The starting design is a nanobody against bacteriohemerythrin from Bryobacterales.

Target: MAFLDWQESFSVKVPELDQQHRRLVDMINRLHDALKAGGDPHVAASILDDLVVYTRHHFSTEERFMEECGYPELEDHRRRHRAMEARVGAFRQEAGEGTIRFQLRLMNFLKEWLQKHILETDMRYSSHVAARHRQ

Starting nanobody: QVQLQESGGGLVQPGGSLRLSCAASGSSYTIRSMGWYRQDPGKGRELVALILINSPPDYAGSVKGRFTISRDNAKNTVYLEMSSLKPEDTAVYYCNAWAMNKGGGLTEFWGQGTQVTVSS

Co-folded model of the target and the binder:
């Protein structure tokens, strides 16, 4: 049983974006497994770095799809992405960065943020973007 | 700063193959990802393939099974092996990299692009 299970309710009905969301879910699960194994903390730190980088890539792709379909709330969505990036950046500058406790806190933040963002914010663009990118 | 230099584009017939290369130079940053985007006229850049340090490569659905991305860490170079090329693959291909400093600062870098044209 995975730390974060993909659910059909997460689908935004755009295959490429669903694939990227699934990849983020997989990366969170790999981070969780590395932390639970209790091995070299540099392994978990490296997975976390990759997750942060992939999130930036995902946001860029998502914003491009929304821009191409003329989604009217694109700029609000962009602001939410930038706020999350800033929150992660500030979090990574806190004392104790690199400790197991810090890595667990950031992992839990990313899990909760991703679930909420998909279900509450991404879902709002779904019909707009899906009509343009179903194929 | 990181500089990205693409090479390997060109004209090829449908069904043909090309190999793109992208060499990264000139940085004190740690490169975390390298990848390829492509751009059709009048559209935004589409992800083609991406490789991170700790993950299997990621591919756009339209190229999965036909394109392969690989990385030579000793040369800071990424390759895109493109086979079974279709006219729809015609685009300018851009190398992309994300690099991180020790403080967690993250910066995106782009190459200047290389044209791939698939036409009979």
């Amino acid at each position: 049983m995975a730390f974060l299970d993909w659910q059909e309710s997460f689908s935004v009905k755009v295959p490429e974006l669903d694939q990227q969301h699934r990849r983020l879910v997989d990366m969170i699960n790999r981070l969780h497994d590395a932390l639970k194994a209790g091995g070299d903390p540099h392994v978990a730190a490296s997975i976390l770095d990759d997750l942060v980088v992939y999130t930036r890539h995902h946001f860029s792709t998502e914003e491009r799809f929304m821009e191409e379909c003329g989604y009217p709330e694109l700029e609000d969505h962009r602001r939410r992405h930038r706020a999350m990036e800033a929150r992660v950046g500030a979090f990574r500058q806190e004392a104790g960065e690199g400790t197991i406790r810090f890595q667990l806190r950031l992992m839990n933040f990313l899990k909760e943020w991703l679930q909420k963002h998909i279900l509450e914010t991404d879902m709002r663009y779904s019909s707009h973007v899906a009509a343009r990118h179903r194929q | 700063q990181v500089q990205l230099q693409e090479s390997g584009g060109g004209l090829v017939q449908p069904g043909g193959s090309l190999r793109l290369s992208c060499a990264a130079s000139g940085s004190s940053y740690t490169i975390r990802s390298m990848g390829w985007y492509r751009q059709d006229p009048g559209k935004g850049r589409e992800l083609v393939a991406l490789i991170l340090i700790n993950s299997p490569p990621d591919y756009a659905g339209s190229v999965k099974g036909r394109f392969t991305i690989s990385r030579d860490n000793a040369k800071n170079t990424v390759y895109l092996e493109m086979s079974s090329l279709k006219p729809e693959d015609t685009a300018v291909y851009y190398c992309n990299a994300w690099a991180m400093n020790k403080g967690g600062g993250l910066t995106e870098f782009w190459g200047q692009g290389t044209q791939v044209t698939v036409s009979s």

The binder sits against the target's helices, with CDR1 at Asp50, CDR2 spanning Arg23, Asp50 and Tyr54, CDR3 over Val53, and its framework against His57. Numbering is sequential along each chain. All structures and binding outcomes here are computational estimates, not measurements.

## Trial 1

Problem: Binder Ser33 grazes target Val53, Leu50 rests on target Tyr54 and His57, and Leu52 on target Asp50 and Val53. What do S33A, L50I and L52G do together?

Solution: Predicted affinity decreases sharply, and no reliable pose emerges. Lost leucine packing may be responsible, though no swap is tested alone.

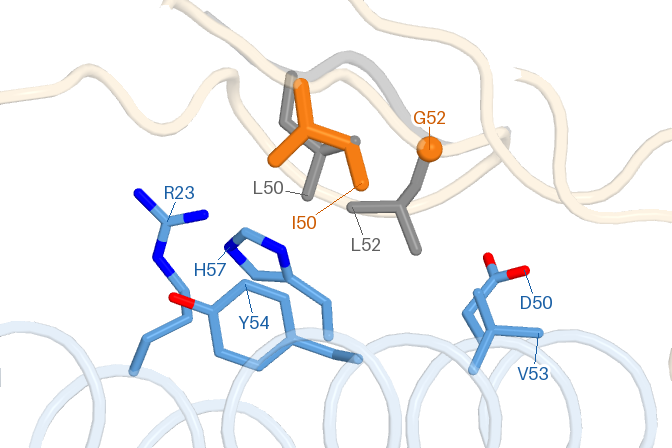
L52G and L50I near target Asp50, Val53, Tyr54 and His57, with old side chains gray, new ones orange and target residues blue. These views use one predicted model apiece and draw its polar contacts as dashes; the text counts only contacts that most of the models share.

## Trial 2

Problem: Binder Leu52 touches both acidic Asp50 and nonpolar Val53 on the target. How does L52R fare?

Solution: This swap is expected to reduce affinity greatly. The binder cannot be placed with confidence, suggesting that a long, charged side chain fits poorly despite the nearby acid.

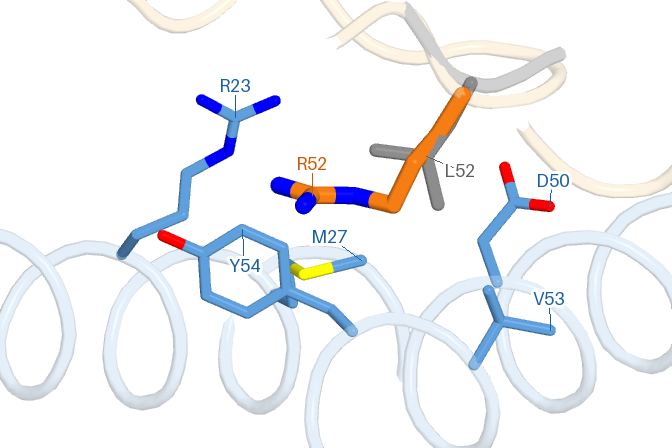
L52R overlaid on the earlier pose, near target Asp50 and Val53.

## Trial 3

Problem: Binder Pro57 skims target Arg23, while Asp58 forms a salt bridge with it and hydrogen-bonds to target Tyr54. What if P57L and D58L accompany L52H, beside target Val53?

Solution: Predicted affinity falls steeply, leaving the pose uncertain. Removing the salt bridge and making position 52 polar could both contribute.

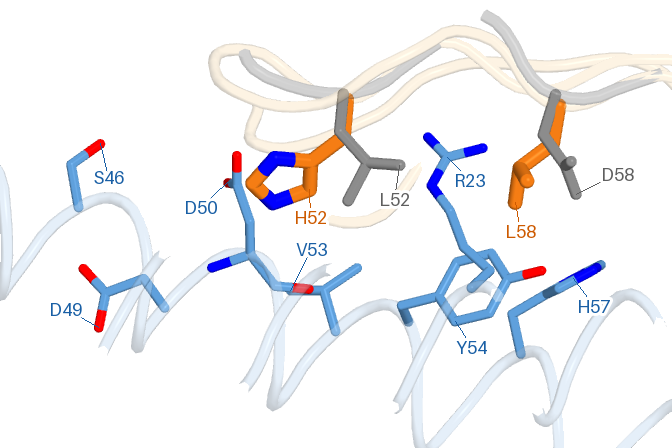
L52H and D58L overlaid on the earlier pose, near target Arg23, Asp50 and Tyr54.

## Trial 4

Problem: Binder Leu52 and Leu106 both touch target Val53, and Ser55 brushes target Met27. What follows from L52F, S55L and L106S?

Solution: Predicted affinity decreases. Phe52 adds target Tyr54 and Leu55 meets Met27, but Ser106 trades Val53 for a hydrogen bond to target Arg56. That lost packing may outweigh the gains.

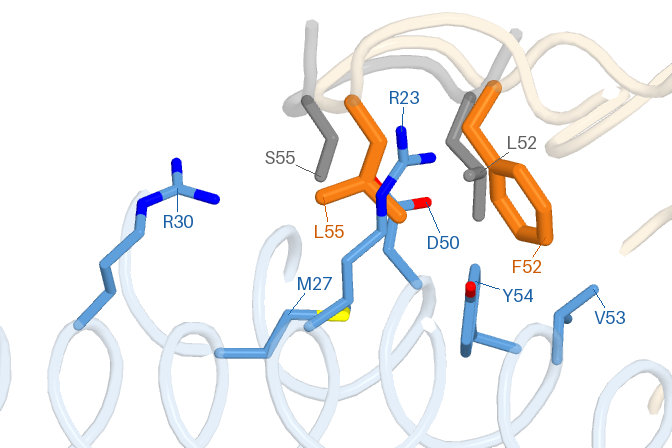
L52F and S55L beside target Met27, Asp50 and Tyr54.

## Trial 5

Problem: L52D and L106K replace the same leucines at target Val53, while G104I replaces a glycine just reaching target Arg92. What happens?

Solution: A large loss of affinity is predicted, with no dependable pose. Plausibly, binder Asp52 repels target Asp50, and neither new charge suits Val53.

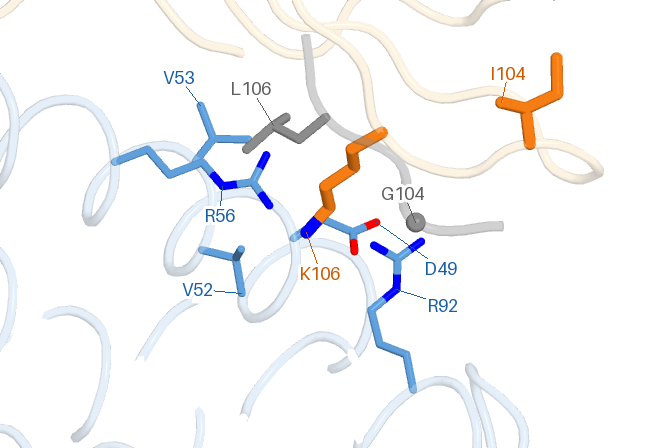
L106K and G104I near target Val53, Arg56 and Arg92.

## Trial 6

Problem: The starting design is still the incumbent, the best so far. Its CDR3 Met100 lies against target Asp49. What does M100F bring?

Solution: Predicted affinity increases, and this variant becomes the incumbent. Phe100 keeps Asp49 and reaches target Arg92, while binder Ile53 gains a backbone hydrogen bond to target Asp50. The ring probably offers a broader packing surface.

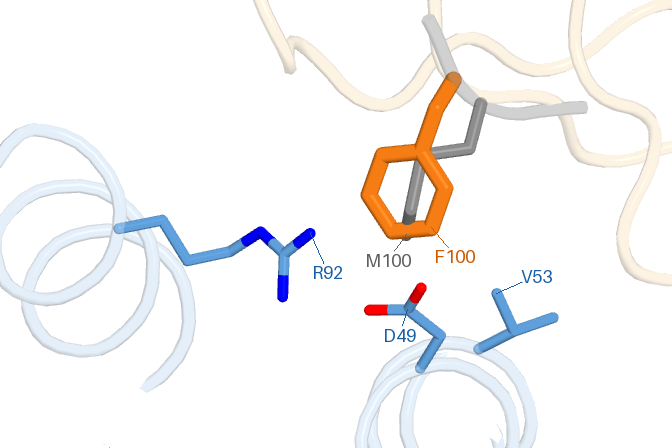
M100F beside target Asp49, Val53 and Arg92.

## Trial 7

Problem: Binder Asn54 hydrogen-bonds to target Arg30, Ser46 and Asp50; Asp58 engages target Arg23 and Tyr54; Trp98 covers target Val53, Arg56 and His57. How do N54A, D58E and W98Y compare?

Solution: Together they are expected to enhance affinity, and all three join the incumbent. Ala54 retains the backbone bonds, and neighbouring Ser55 now bonds to Asp50. Glu58 adds a hydrogen bond to target Gln19, and Tyr98 one to Arg56. These additions may explain the gain, but the credit cannot be divided.

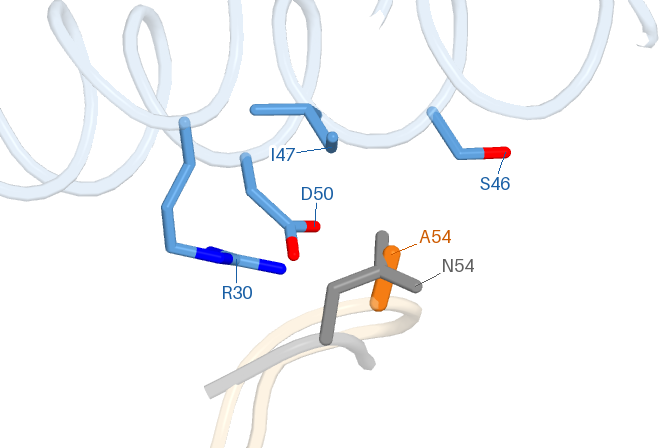
N54A among target Arg30, Ser46 and Asp50.

## Trial 8

Problem: Binder Ile53 bonds through its backbone to target Asp50, Glu58 pairs with target Arg23, and Leu106 touches target Val53 and Arg56. What about I53Y, E58F and L106W?

Solution: Predicted affinity holds roughly steady, so the incumbent stays. Tyr53 keeps the backbone bond, Phe58 lies across target Gln19, Gln20, Arg23 and Tyr54, and Trp106 meets target Arg56 and Glu85. New packing perhaps offsets lost polar bonds.

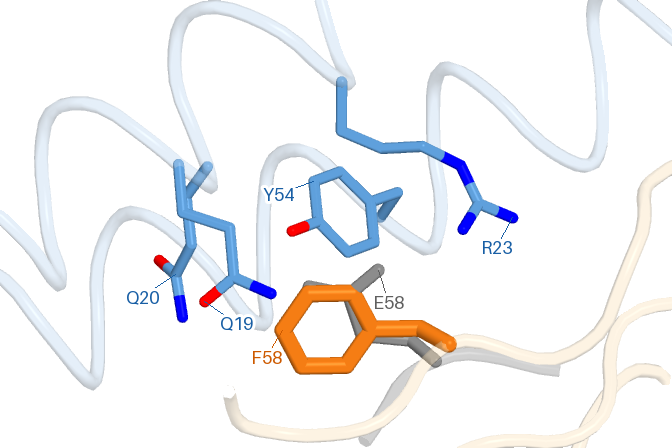
E58F near target Gln19, Gln20, Arg23 and Tyr54.

## Trial 9

Problem: Binder Leu52 now contacts target Asp50, Val53 and Tyr54. What does L52F do alone?

Solution: Expected affinity hardly moves, and leucine stays. Phe52 keeps Asp50 and Tyr54 but leaves Val53. A hydrophobic ring seems acceptable, which points toward the other swaps in trial 4, although the background differs.

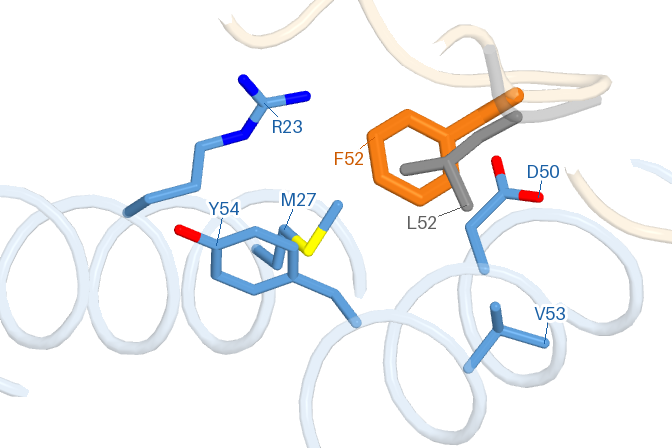
L52F beside target Asp50, Val53 and Tyr54.

## Trial 10

Problem: Binder Ala54 touches target Ser46, Glu58 bonds to target Gln19, Arg23 and Tyr54, and Tyr98 to target Arg56. Where do A54G, E58T and Y98M lead?

Solution: The incumbent remains, as predicted affinity is about the same. Gly54 preserves the backbone bonds, Thr58 leans on Arg23, and Met98 covers target Val53, Arg56 and His57. The contacts do not explain why losing polar bonds costs so little.

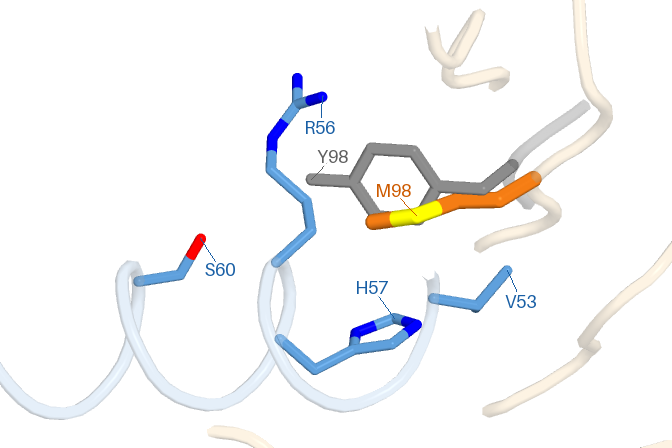
Y98M against target Val53, Arg56 and His57.

## Trial 11

Problem: The backbone of binder Ile53 hydrogen-bonds to target Asp50. Does I53P matter?

Solution: Little changes in predicted affinity, and isoleucine stays. Proline, lacking an amide hydrogen, merely brushes Asp50, so that bond appears dispensable.

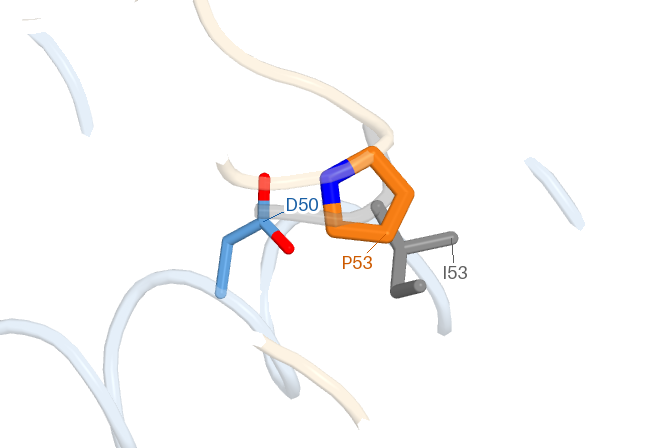
I53P next to target Asp50.

## Trial 12

Problem: Binder Asn96, in CDR3, only grazes target His57. What comes of lengthening it with N96Q?

Solution: Modelled affinity is essentially unchanged, and the swap is dropped. Gln96 makes no lasting target contact, suggesting a peripheral position.

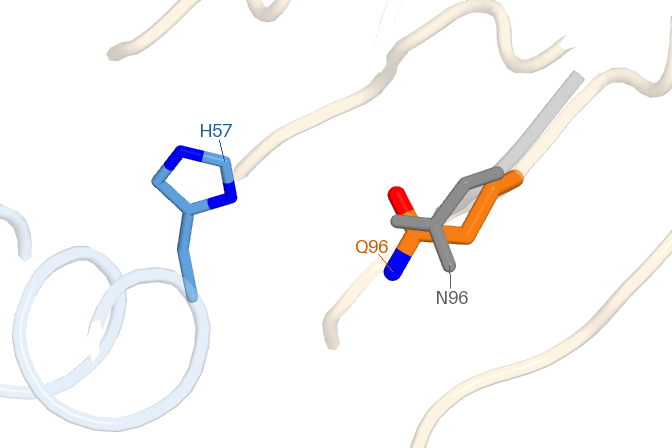
N96Q near target His57.

## Trial 13

Problem: In the incumbent, CDR1 Ser33 hydrogen-bonds to target His57. How does S33N fare?

Solution: It is expected to reduce affinity. Asn33 bonds to target Asp50 and touches target Val53, while His57 loses its hydrogen bonds to binder positions 33 and 37. The larger side chain may unsettle that patch.

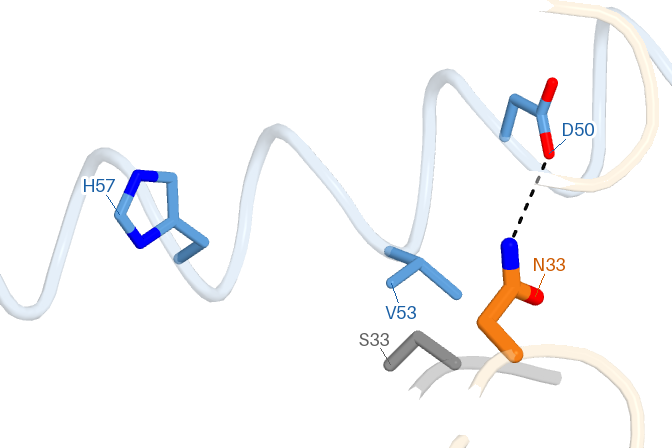
S33N among target Asp50, Val53 and His57.

## Trial 14

Problem: Binder Ser33 holds target His57, Leu52 adjoins target Val53, and Phe100 spans target Asp49, Val52, Val53 and Arg92. What do S33H, L52M and F100M yield?

Solution: Predicted affinity decreases. His33 bonds to the backbone of target Asp50 instead, Met52 exchanges Val53 for target Met27, and Met100 retains only Asp49. Trials 6 and 13 make positions 100 and 33 likely contributors.

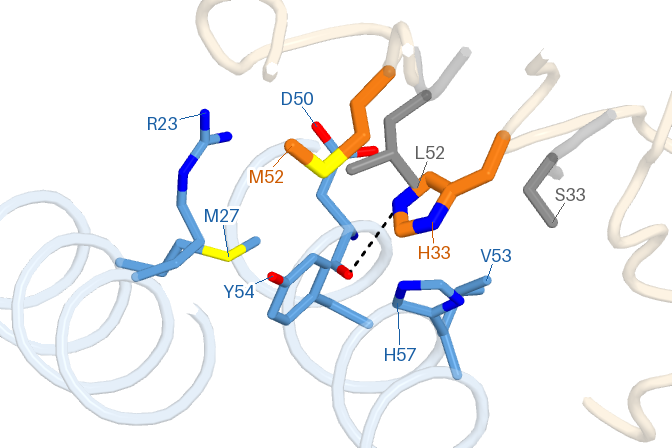
L52M and S33H near target Met27, Asp50, Tyr54 and His57.

## Trial 15

Problem: Binder Phe100 covers that patch of target Asp49, Val52, Val53 and Arg92. What does the larger ring of F100W do?

Solution: Predicted affinity stays about level, and phenylalanine is retained. Trp100 keeps only Arg92, hinting that an aromatic face against this arginine is what counts.

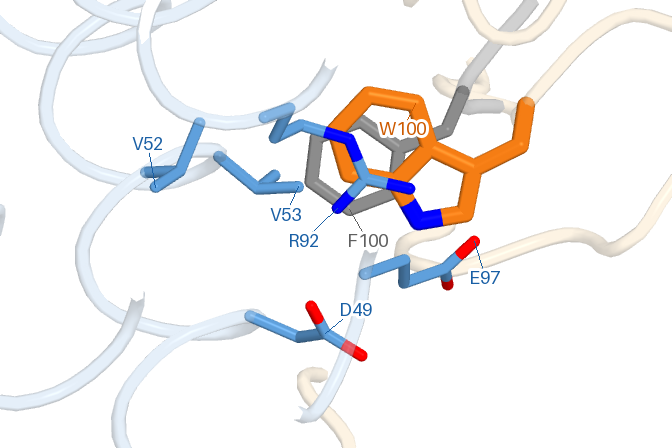
F100W near target Asp49, Val52 and Arg92.

## What the target wants

The best design comes from trial 7 and carries N54A, D58E, W98Y and M100F: QVQLQESGGGLVQPGGSLRLSCAASGSSYTIRSMGWYRQDPGKGRELVALILIASPPEYAGSVKGRFTISRDNAKNTVYLEMSSLKPEDTAVYYCNAYAFNKGGGLTEFWGQGTQVTVSS

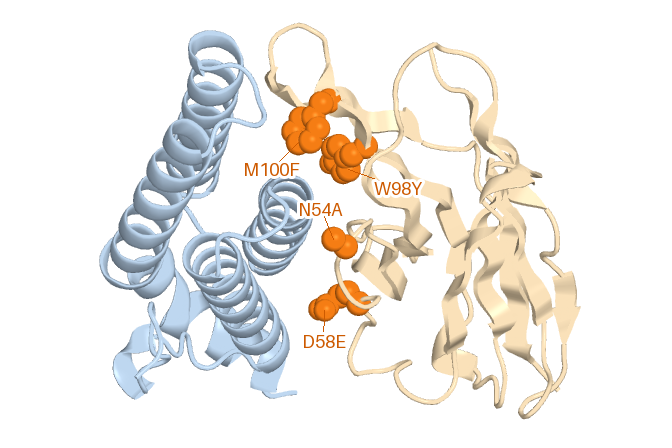
The final complex, with the target pale blue, the binder pale orange and the changed side chains as orange spheres.

The predictions favor hydrophobic cover over the target helix from Asp49 to His57, bordered by hydrogen bonds. On the binder, that means an aromatic ring at 100 facing target Arg92, leucine or phenylalanine at 52, and a small serine at 33 sharing target His57 with framework Tyr37.

Binder Ala54, Glu58 and Tyr98 are favored as a group, though these positions accept alternatives, as do 53 and 96. The predictions argue against arginine at 52, asparagine at 33 and methionine at 100. Glycine, histidine or aspartate at 52, and serine or lysine at 106, also look unfavorable, but that evidence comes only from combined swaps.